# Side-chain recognition between a minibinder and a TPM domain

A phenylalanine on a β-strand marks the centre of the binding site on the target, a TPM domain-containing protein from Actinomycetes. A 65-residue minibinder pairs with this strand and lays a helix beside it. All complexes described here are models, and the outcomes drawn from them are predictions rather than measurements.

Target sequence: MPTTALSAAERAALDVTIRTAEQRCRAEISVFVGAASGDPRDFATSLHNTLVLPARSILIMVDPDRRVVEIVTGGHTRQLLTDDESAQAVAAMTERFAAGDLSGGLTRGIELLGDLAKD

Starting binder sequence: NNLDEIEEEDKDGKVHELIVSTTEPKTKEERKKSFKKLLEFFKKNIKPKTIKPKGRFAEFLKELQ

Computed backbone of the complex, before any changes:
């Protein structure tokens, strides 16, 4: 069985989805798919800190094995996106992930963040 | 393609994929600093067997050599 989370085609579609969402909002969107070590929130927060501009970045962290999704915002992006709006995006993605649709969940969640975080 | 893509495989054969948007301009120094922090993060938290930068990010790293 392949261990790759996203196919090449799915990555290309994700690129388009991210760019389209970023045209609607003033945030950079990054995605991690893989096994989080330790506490998922702490893991995602630490990973978000490695980004070039964390304050302007939204990180979506997905652990398919643990069935965990985390969205981390920075100091600027938390002004664009409330906790309730983040939870809304998580819920939308989780519905798709529960149906086995990883790429579809990411697509829907990113589109929703672009709509919710728009300035 | 505007993404910095990094694939890494841990000792159990699980693949971790990080896809970083780079739609805003960044300096070479900023990207190098971020990549160094990312490597430290992976070494501490995932302990990867291999790390494979891909696409646009792989081209960036070649320019640094």
């Amino acid at each position: 069985m392949p261990t790759t989370a996203l196919s090449a085609a799915e990555r290309a579609a994700l690129d388009v989805t991210i760019r389209t969402a970023e045209q609607r909002c003033r945030a950079e969107i990054s995605v991690f798919v893989g096994a989080a070590s330790g506490d998922p929130r702490d893991f995602a927060t630490s990973l978000h800190n490695t980004l070039v501009l964390p304050a302007r970045s939204i990180l979506i962290m997905v652990d398919p094995d643990r069935r965990v999704v985390e969205i981390v915002t920075g100091g600027h992006t938390r002004q664009l996106l409330t906790d309730d709006e983040s939870a809304q995006a998580v819920a939308a993605m989780t519905e798709r992930f529960a149906a086995g649709d990883l790429s579809g969940g990411l697509t829907r969640g990113i589109e929703l963040l672009g709509d919710l975080a728009k300035d | 393609n505007n993404l910095d893509e990094i694939e890494e495989e841990d000792k159990d054969g699980k693949v971790h994929e990080l896809i970083v948007s780079t739609t805003e301009p960044k300096t070479k120094e900023e990207r190098k600093k971020s990549f160094k922090k990312l490597l430290e993060f992976f070494k501490k938290n995932i302990k990867p067997k291999t790390i494979k930068p891909k696409g646009r990010f792989a081209e960036f790293l070649k320019e640094l050599q």

That phenylalanine, target F32, meets binder H16, L18 and I46. The binder's second strand makes backbone hydrogen bonds to target V31 and V33, and the following loop passes target E22 and E28. Each design is compared with the parent sequence, the best one so far.

## 1. K37V

K37V leaves predicted affinity about the same. On the binder's first helix, valine keeps the lysine's packing against target T50 but loses its hydrogen bond to the N49 backbone, which appears dispensable. The parent sequence stays.

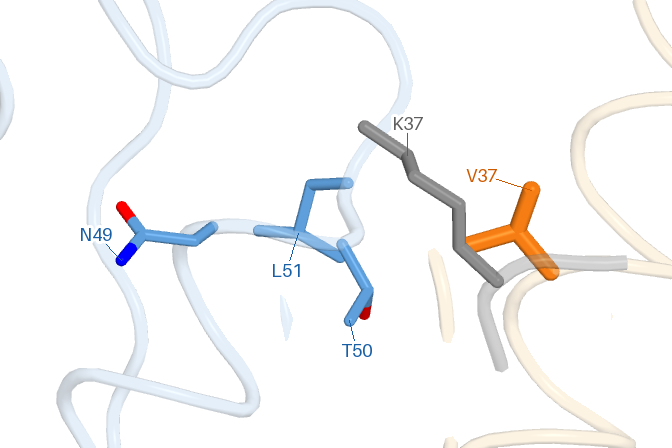
K37V, with the old side chain in gray, the new one in orange and target N49, T50 and L51 in blue. Here and below, any dashes link polar atoms that lie close in one sampled model; the description keeps to bonds found in a majority of the models.

## 2. E8I

With E8I, predicted affinity is much higher, and this design becomes the parent sequence. Neither residue at this first-strand position touches the target steadily, so direct contacts do not explain the gain. Isoleucine favors β-structure and may stabilize the binder's sheet. Elsewhere, binder E17 gains contact with target A5, and binder F42 with target F32 and L47.

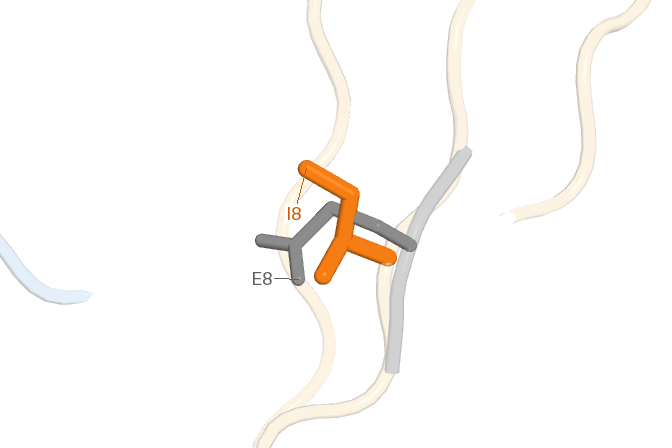
E8I, with no target residue near enough to show.

## 3. H16W+K26E+F41Y

H16W+K26E+F41Y is predicted to bind far worse. In the second strand, tryptophan loses the histidine's hydrogen bond to the target A35 backbone. The new loop glutamate touches target V52 but may be repelled by nearby E28. The helix tyrosine adds hydrogen bonds to target S46 and the F43 backbone, yet these do not rescue the combination.

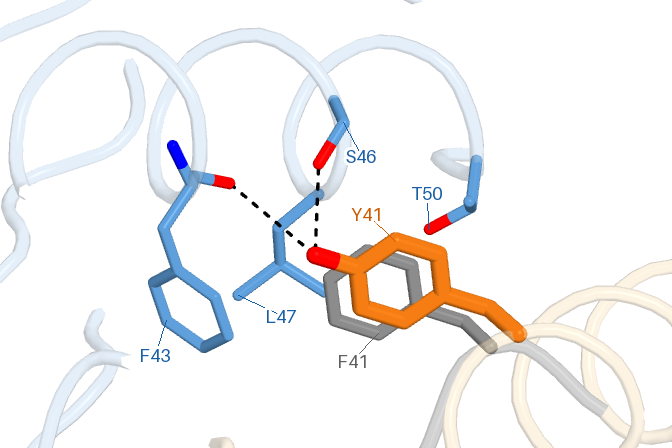
F41Y beside target F43, S46, L47 and T50.

## 4. N1W+F41Y+F42W

N1W+F41Y+F42W underperforms heavily in silico. The terminal tryptophan finds no stable partner, while the tyrosine again bonds to the target F43 backbone. Binder W42 keeps contact with target F32 but loses L47. Enlarging adjacent aromatics may unsettle the helix, although no substitution is isolated here.

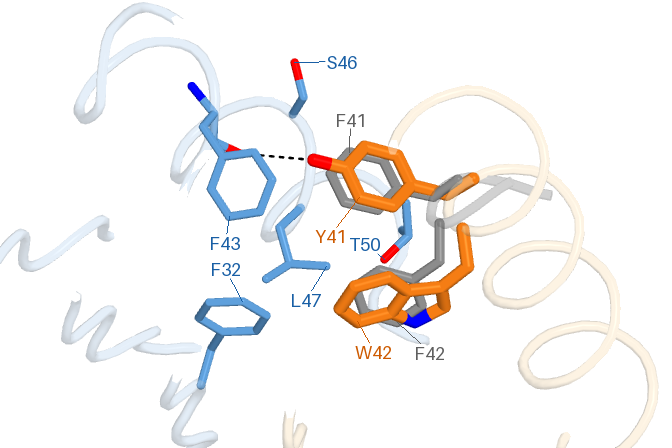
F41Y and F42W with target F32, F43, S46, L47 and T50.

## 5. N2K+H16W+T22S

Predicted affinity is lower for N2K+H16W+T22S. Binder position 2 loses its faint contact with target D15 and R19, and the loop serine only grazes target E28. The tryptophan reaches target P64 but gives up F32 packing and the A35 hydrogen bond, a plausible source of the decline.

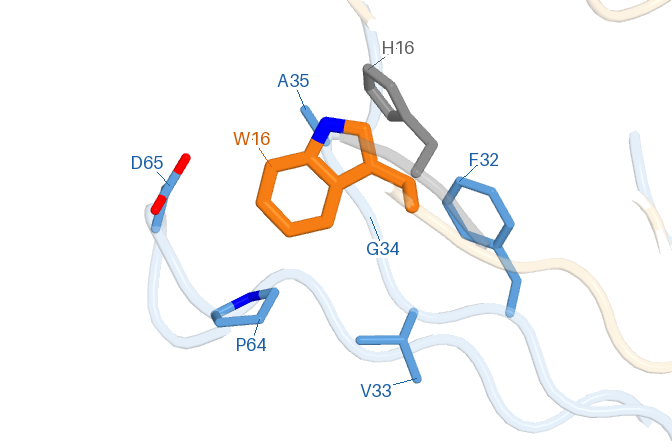
H16W near target F32, V33, G34, A35 and P64.

## 6. K26H

The predicted effect of K26H is neutral, and it is not adopted here. The loop lysine only brushes target E28, V52 and L53, whereas histidine packs against them and hydrogen-bonds to E28. Binder F42 meanwhile loses contact with target F32 and L47, perhaps offsetting the gain.

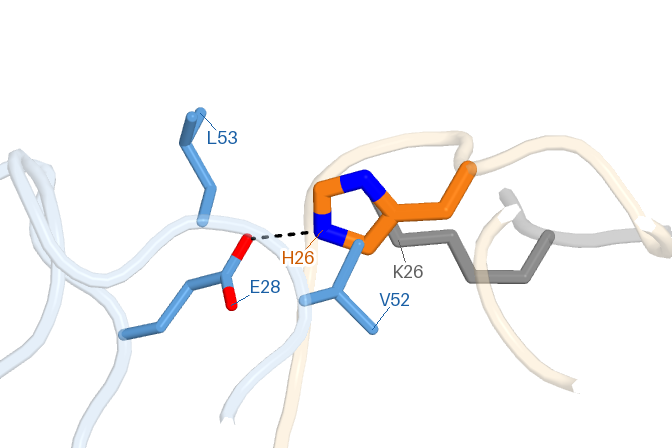
K26H alongside target E28, V52 and L53.

## 7. T23I

T23I performs like the parent sequence in silico and is set aside. The loop threonine touches only target E28. Isoleucine also reaches E22, R26 and A27, and its backbone bonds to E28, but the broader contact brings no clear advantage.

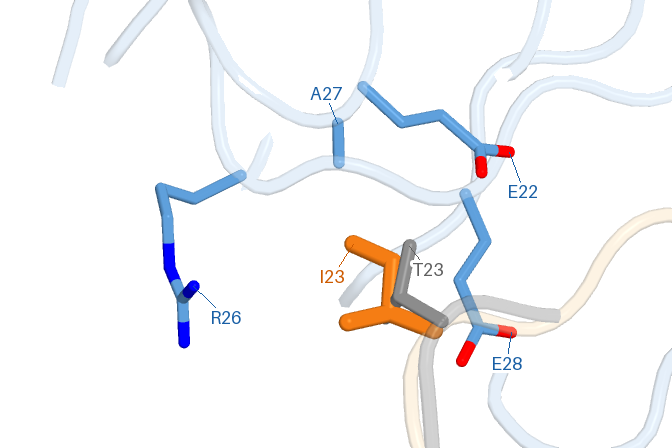
T23I against target E22, R26, A27 and E28.

## 8. F42M

F42M is predicted to bind about as well as the parent sequence, which is retained. Methionine reaches from the helix to target F32 and L47 just as phenylalanine does, suggesting that a flexible hydrophobic chain can stand in for the ring.

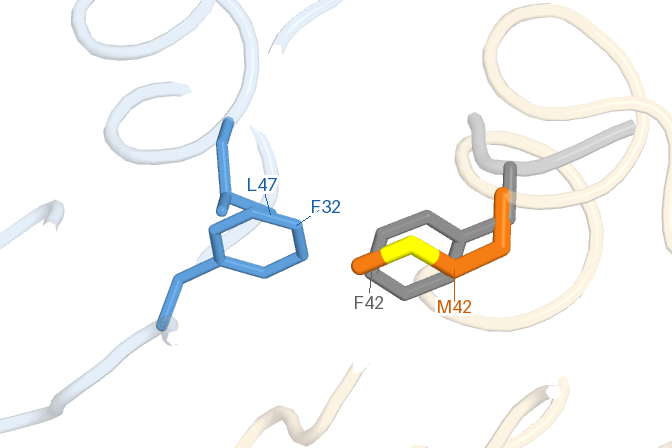
F42M next to target F32 and L47.

## 9. T22H

T22H makes no appreciable difference to predicted affinity. Neither threonine nor histidine at this loop position engages the target consistently, which fits the result. Threonine stays.

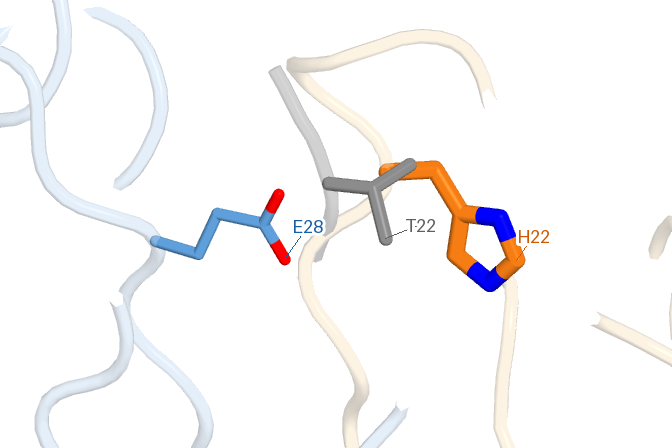
T22H in the vicinity of target E28.

## 10. H16W

H16W alone has a negative predicted effect. Tryptophan still covers target F32, G34 and A35 and adds V33, but the hydrogen bond to the A35 backbone disappears, as does binder E17's contact with target A5. In this background, the compact polar ring seems worth more than extra surface.

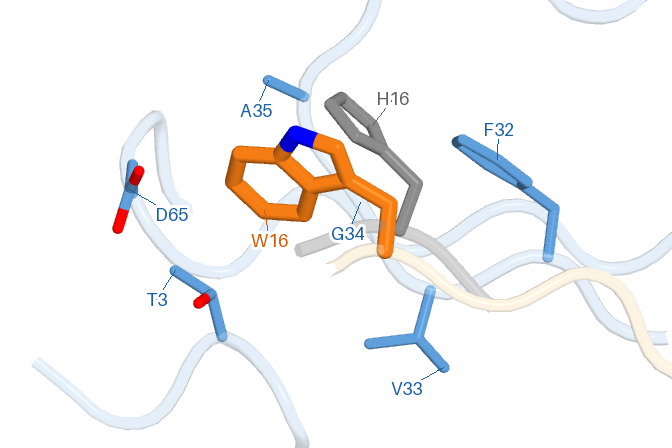
H16W beside target F32, V33, G34 and A35.

## 11. T23Y

T23Y outperforms the parent sequence in silico and is carried forward with E8I. Tyrosine keeps the threonine's contact with target E28 and extends across E22, Q23 and R26. Such long polar side chains offer methylene groups on which a ring can rest. Since isoleucine also broadens contact without benefit, the ring's shape or its reach to Q23 may be what matters.

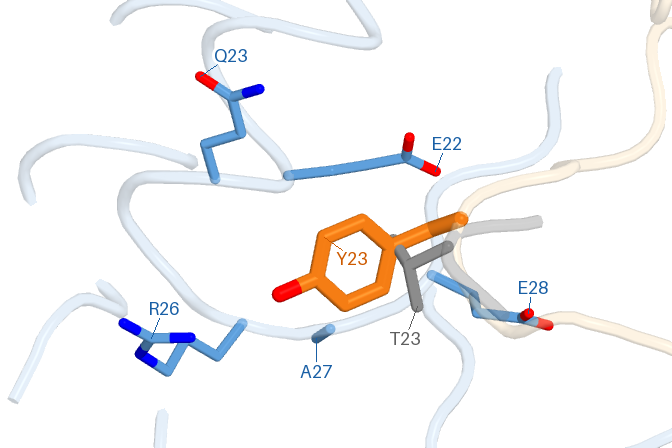
T23Y among target E22, Q23, R26 and E28.

## 12. S21A

S21A lowers predicted affinity. At the start of the binder loop, serine hydrogen-bonds to target E22 and, through its backbone, to S30. Alanine instead touches target I18 and pairs with the I29 backbone, while binder E24 loses its hold on target E28 and L53. The hydroxyl probably helps position the loop.

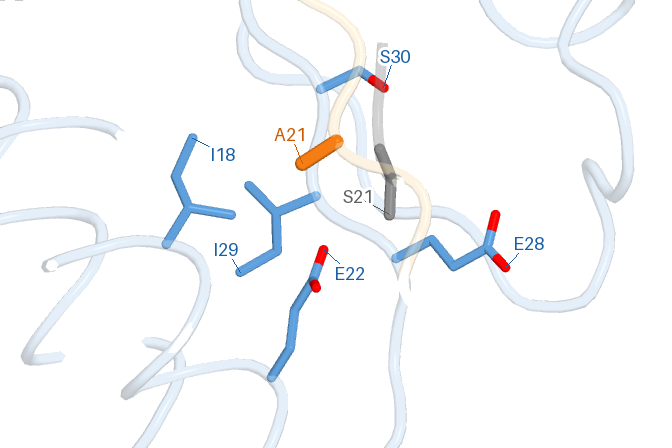
S21A with target I18, E22, E28, I29 and S30.

## 13. S21R+E24W+N45S

The predicted effect of S21R+E24W+N45S is strongly negative. Arginine forms a salt bridge with target E22 but approaches the positive R19. Tryptophan loses the glutamate's contacts with target E28 and L53, and binder Y23 leaves target E22, Q23 and R26. Serine at binder position 45 preserves the asparagine's contacts, so a displaced loop is the likelier cause.

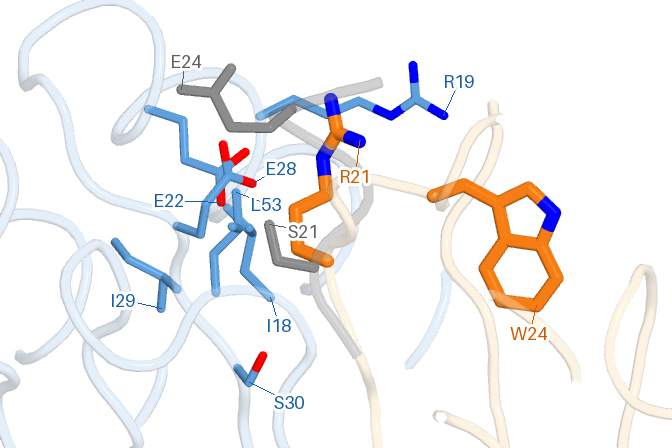
S21R and E24W near target I18, R19, E22, E28 and L53.

## 14. K14E+E24D+F41D

K14E+E24D+F41D is predicted to bind far worse. The binder cannot be placed reliably, so only the old contacts offer clues. K14E reverses a charge that pairs with target D65, and E24D shortens a side chain resting on target E28. F41D replaces a ring packed among target F43, S46, L47 and T50 with a carboxylate, which would probably be costly to bury.

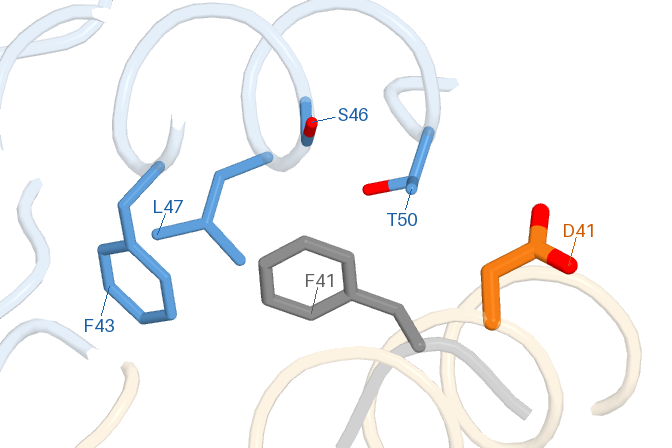
F41D and target F43, S46, L47 and T50.

## 15. E5V+H16W+F41Y

With E5V+H16W+F41Y, predicted affinity is essentially unchanged, and the parent sequence stands. In the first strand, valine trades a salt bridge with target R11 for packing. Tryptophan loses the target A35 bond and reaches A5, P64 and D65, while tyrosine bonds to S46 and the F43 backbone. New backbone bonds from binder G13 and V15 to target T3 may compensate for H16W, whose cost appears to depend on context.

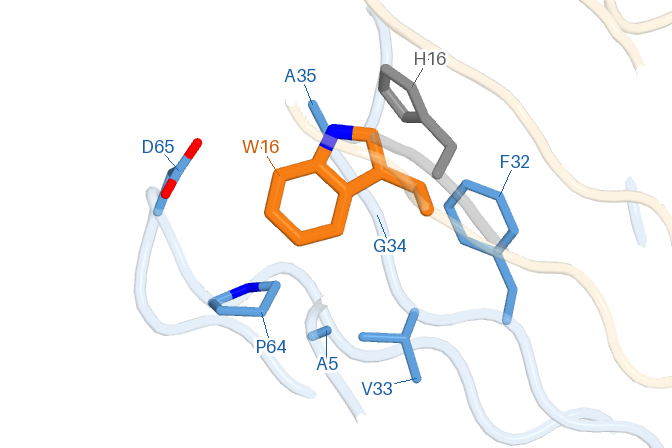
H16W amid target A5, F32, A35, P64 and D65.

## 16. E5V+K26H+L38M

E5V+K26H+L38M is predicted to bind better and becomes the parent sequence. Valine again packs against target R11, and histidine replaces the lysine's salt bridge to target E28 with a hydrogen bond and packing. In the helix, methionine settles against target L51, whereas leucine only skims L47 and T50. Binder L3, E7 and E9 also gain contacts with target R11, T4 and P2, respectively. The benefit cannot be assigned to any single substitution.

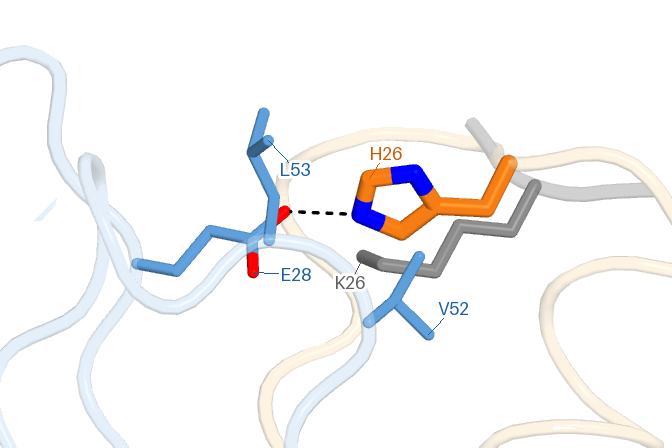
K26H facing target E28, V52 and L53.

## 17. E7L+I19H+M38Y

E7L+I19H+M38Y underperforms in silico. Leucine in the first strand forfeits the glutamate's salt bridge to target R11 and its contacts with M1 and T4. Histidine keeps the backbone pairing with target V31 and adds a hydrogen bond to D15, while tyrosine touches target T50 as well as L51. Binder E17 also loses contact with target T4 and A5, so losses near the target's N-terminus may outweigh the additions.

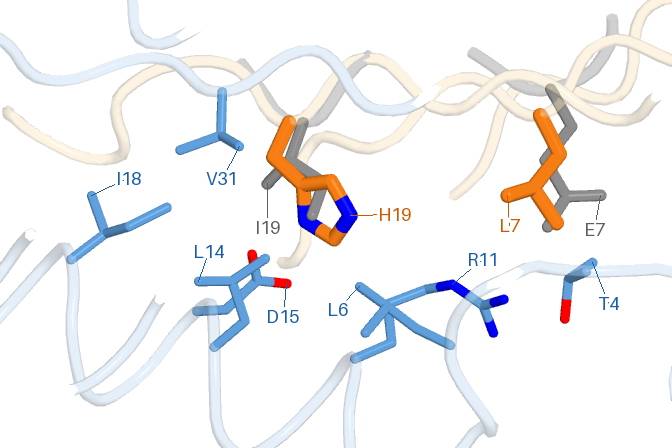
I19H and E7L with target T4, R11, L14, D15 and V31.

## 18. K37N

K37N is neutral in silico and is not kept. Asparagine rests against target T50 as lysine does. Together with K37V, this suggests that the position needs no positive charge.

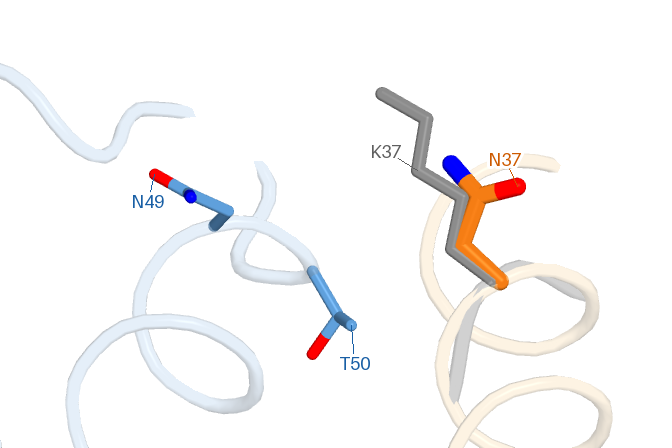
K37N beside target N49 and T50.

## What the target asks of a binder

The best design overall is design 16, which carries E5V+E8I+T23Y+K26H+L38M. It is predicted to bind far better than the starting sequence, and its interface is modelled with confidence.

Final binder sequence: NNLDVIEIEDKDGKVHELIVSTYEPHTKEERKKSFKKMLEFFKKNIKPKTIKPKGRFAEFLKELQ

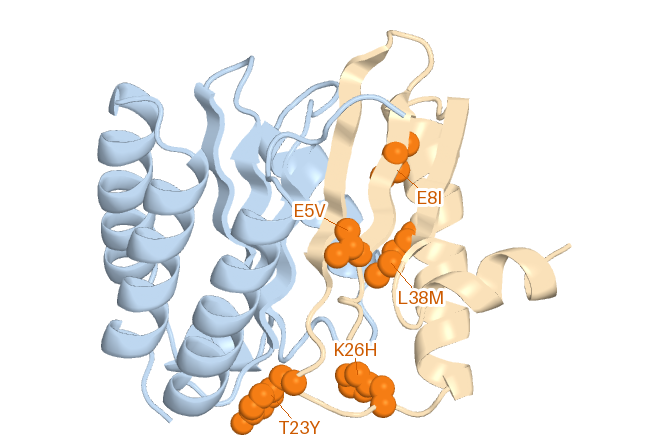
The final complex, with the target in pale blue, the binder in pale orange and the substituted side chains as orange spheres.

The predictions favor a binder strand that pairs with target V31 and V33 through positions 19 and 17, with histidine at 16 bonding to the target A35 backbone. Beside it, binder L18, F41, F42 and I46 cover the hydrophobic patch of target F32, F43 and L47, and methionine serves about equally at 42. In the binder loop, a small hydroxyl at 21 and tyrosine at 23 suit the surface around target E22 and E28. Isoleucine is strongly preferred to glutamate at binder position 8, probably for an indirect reason, while V5, H26 and M38 are favored as a set. Binder positions 22 and 37 tolerate the single substitutions tried.

The predictions argue against alanine at binder position 21 and, in most settings tried, tryptophan at 16. With less certainty, because the evidence comes from combinations, they also discourage bulky residues at 21 and 24, enlarging 41 and 42 together, acidic residues at 14 and 41, and removing the glutamate at 7 that pairs with target R11.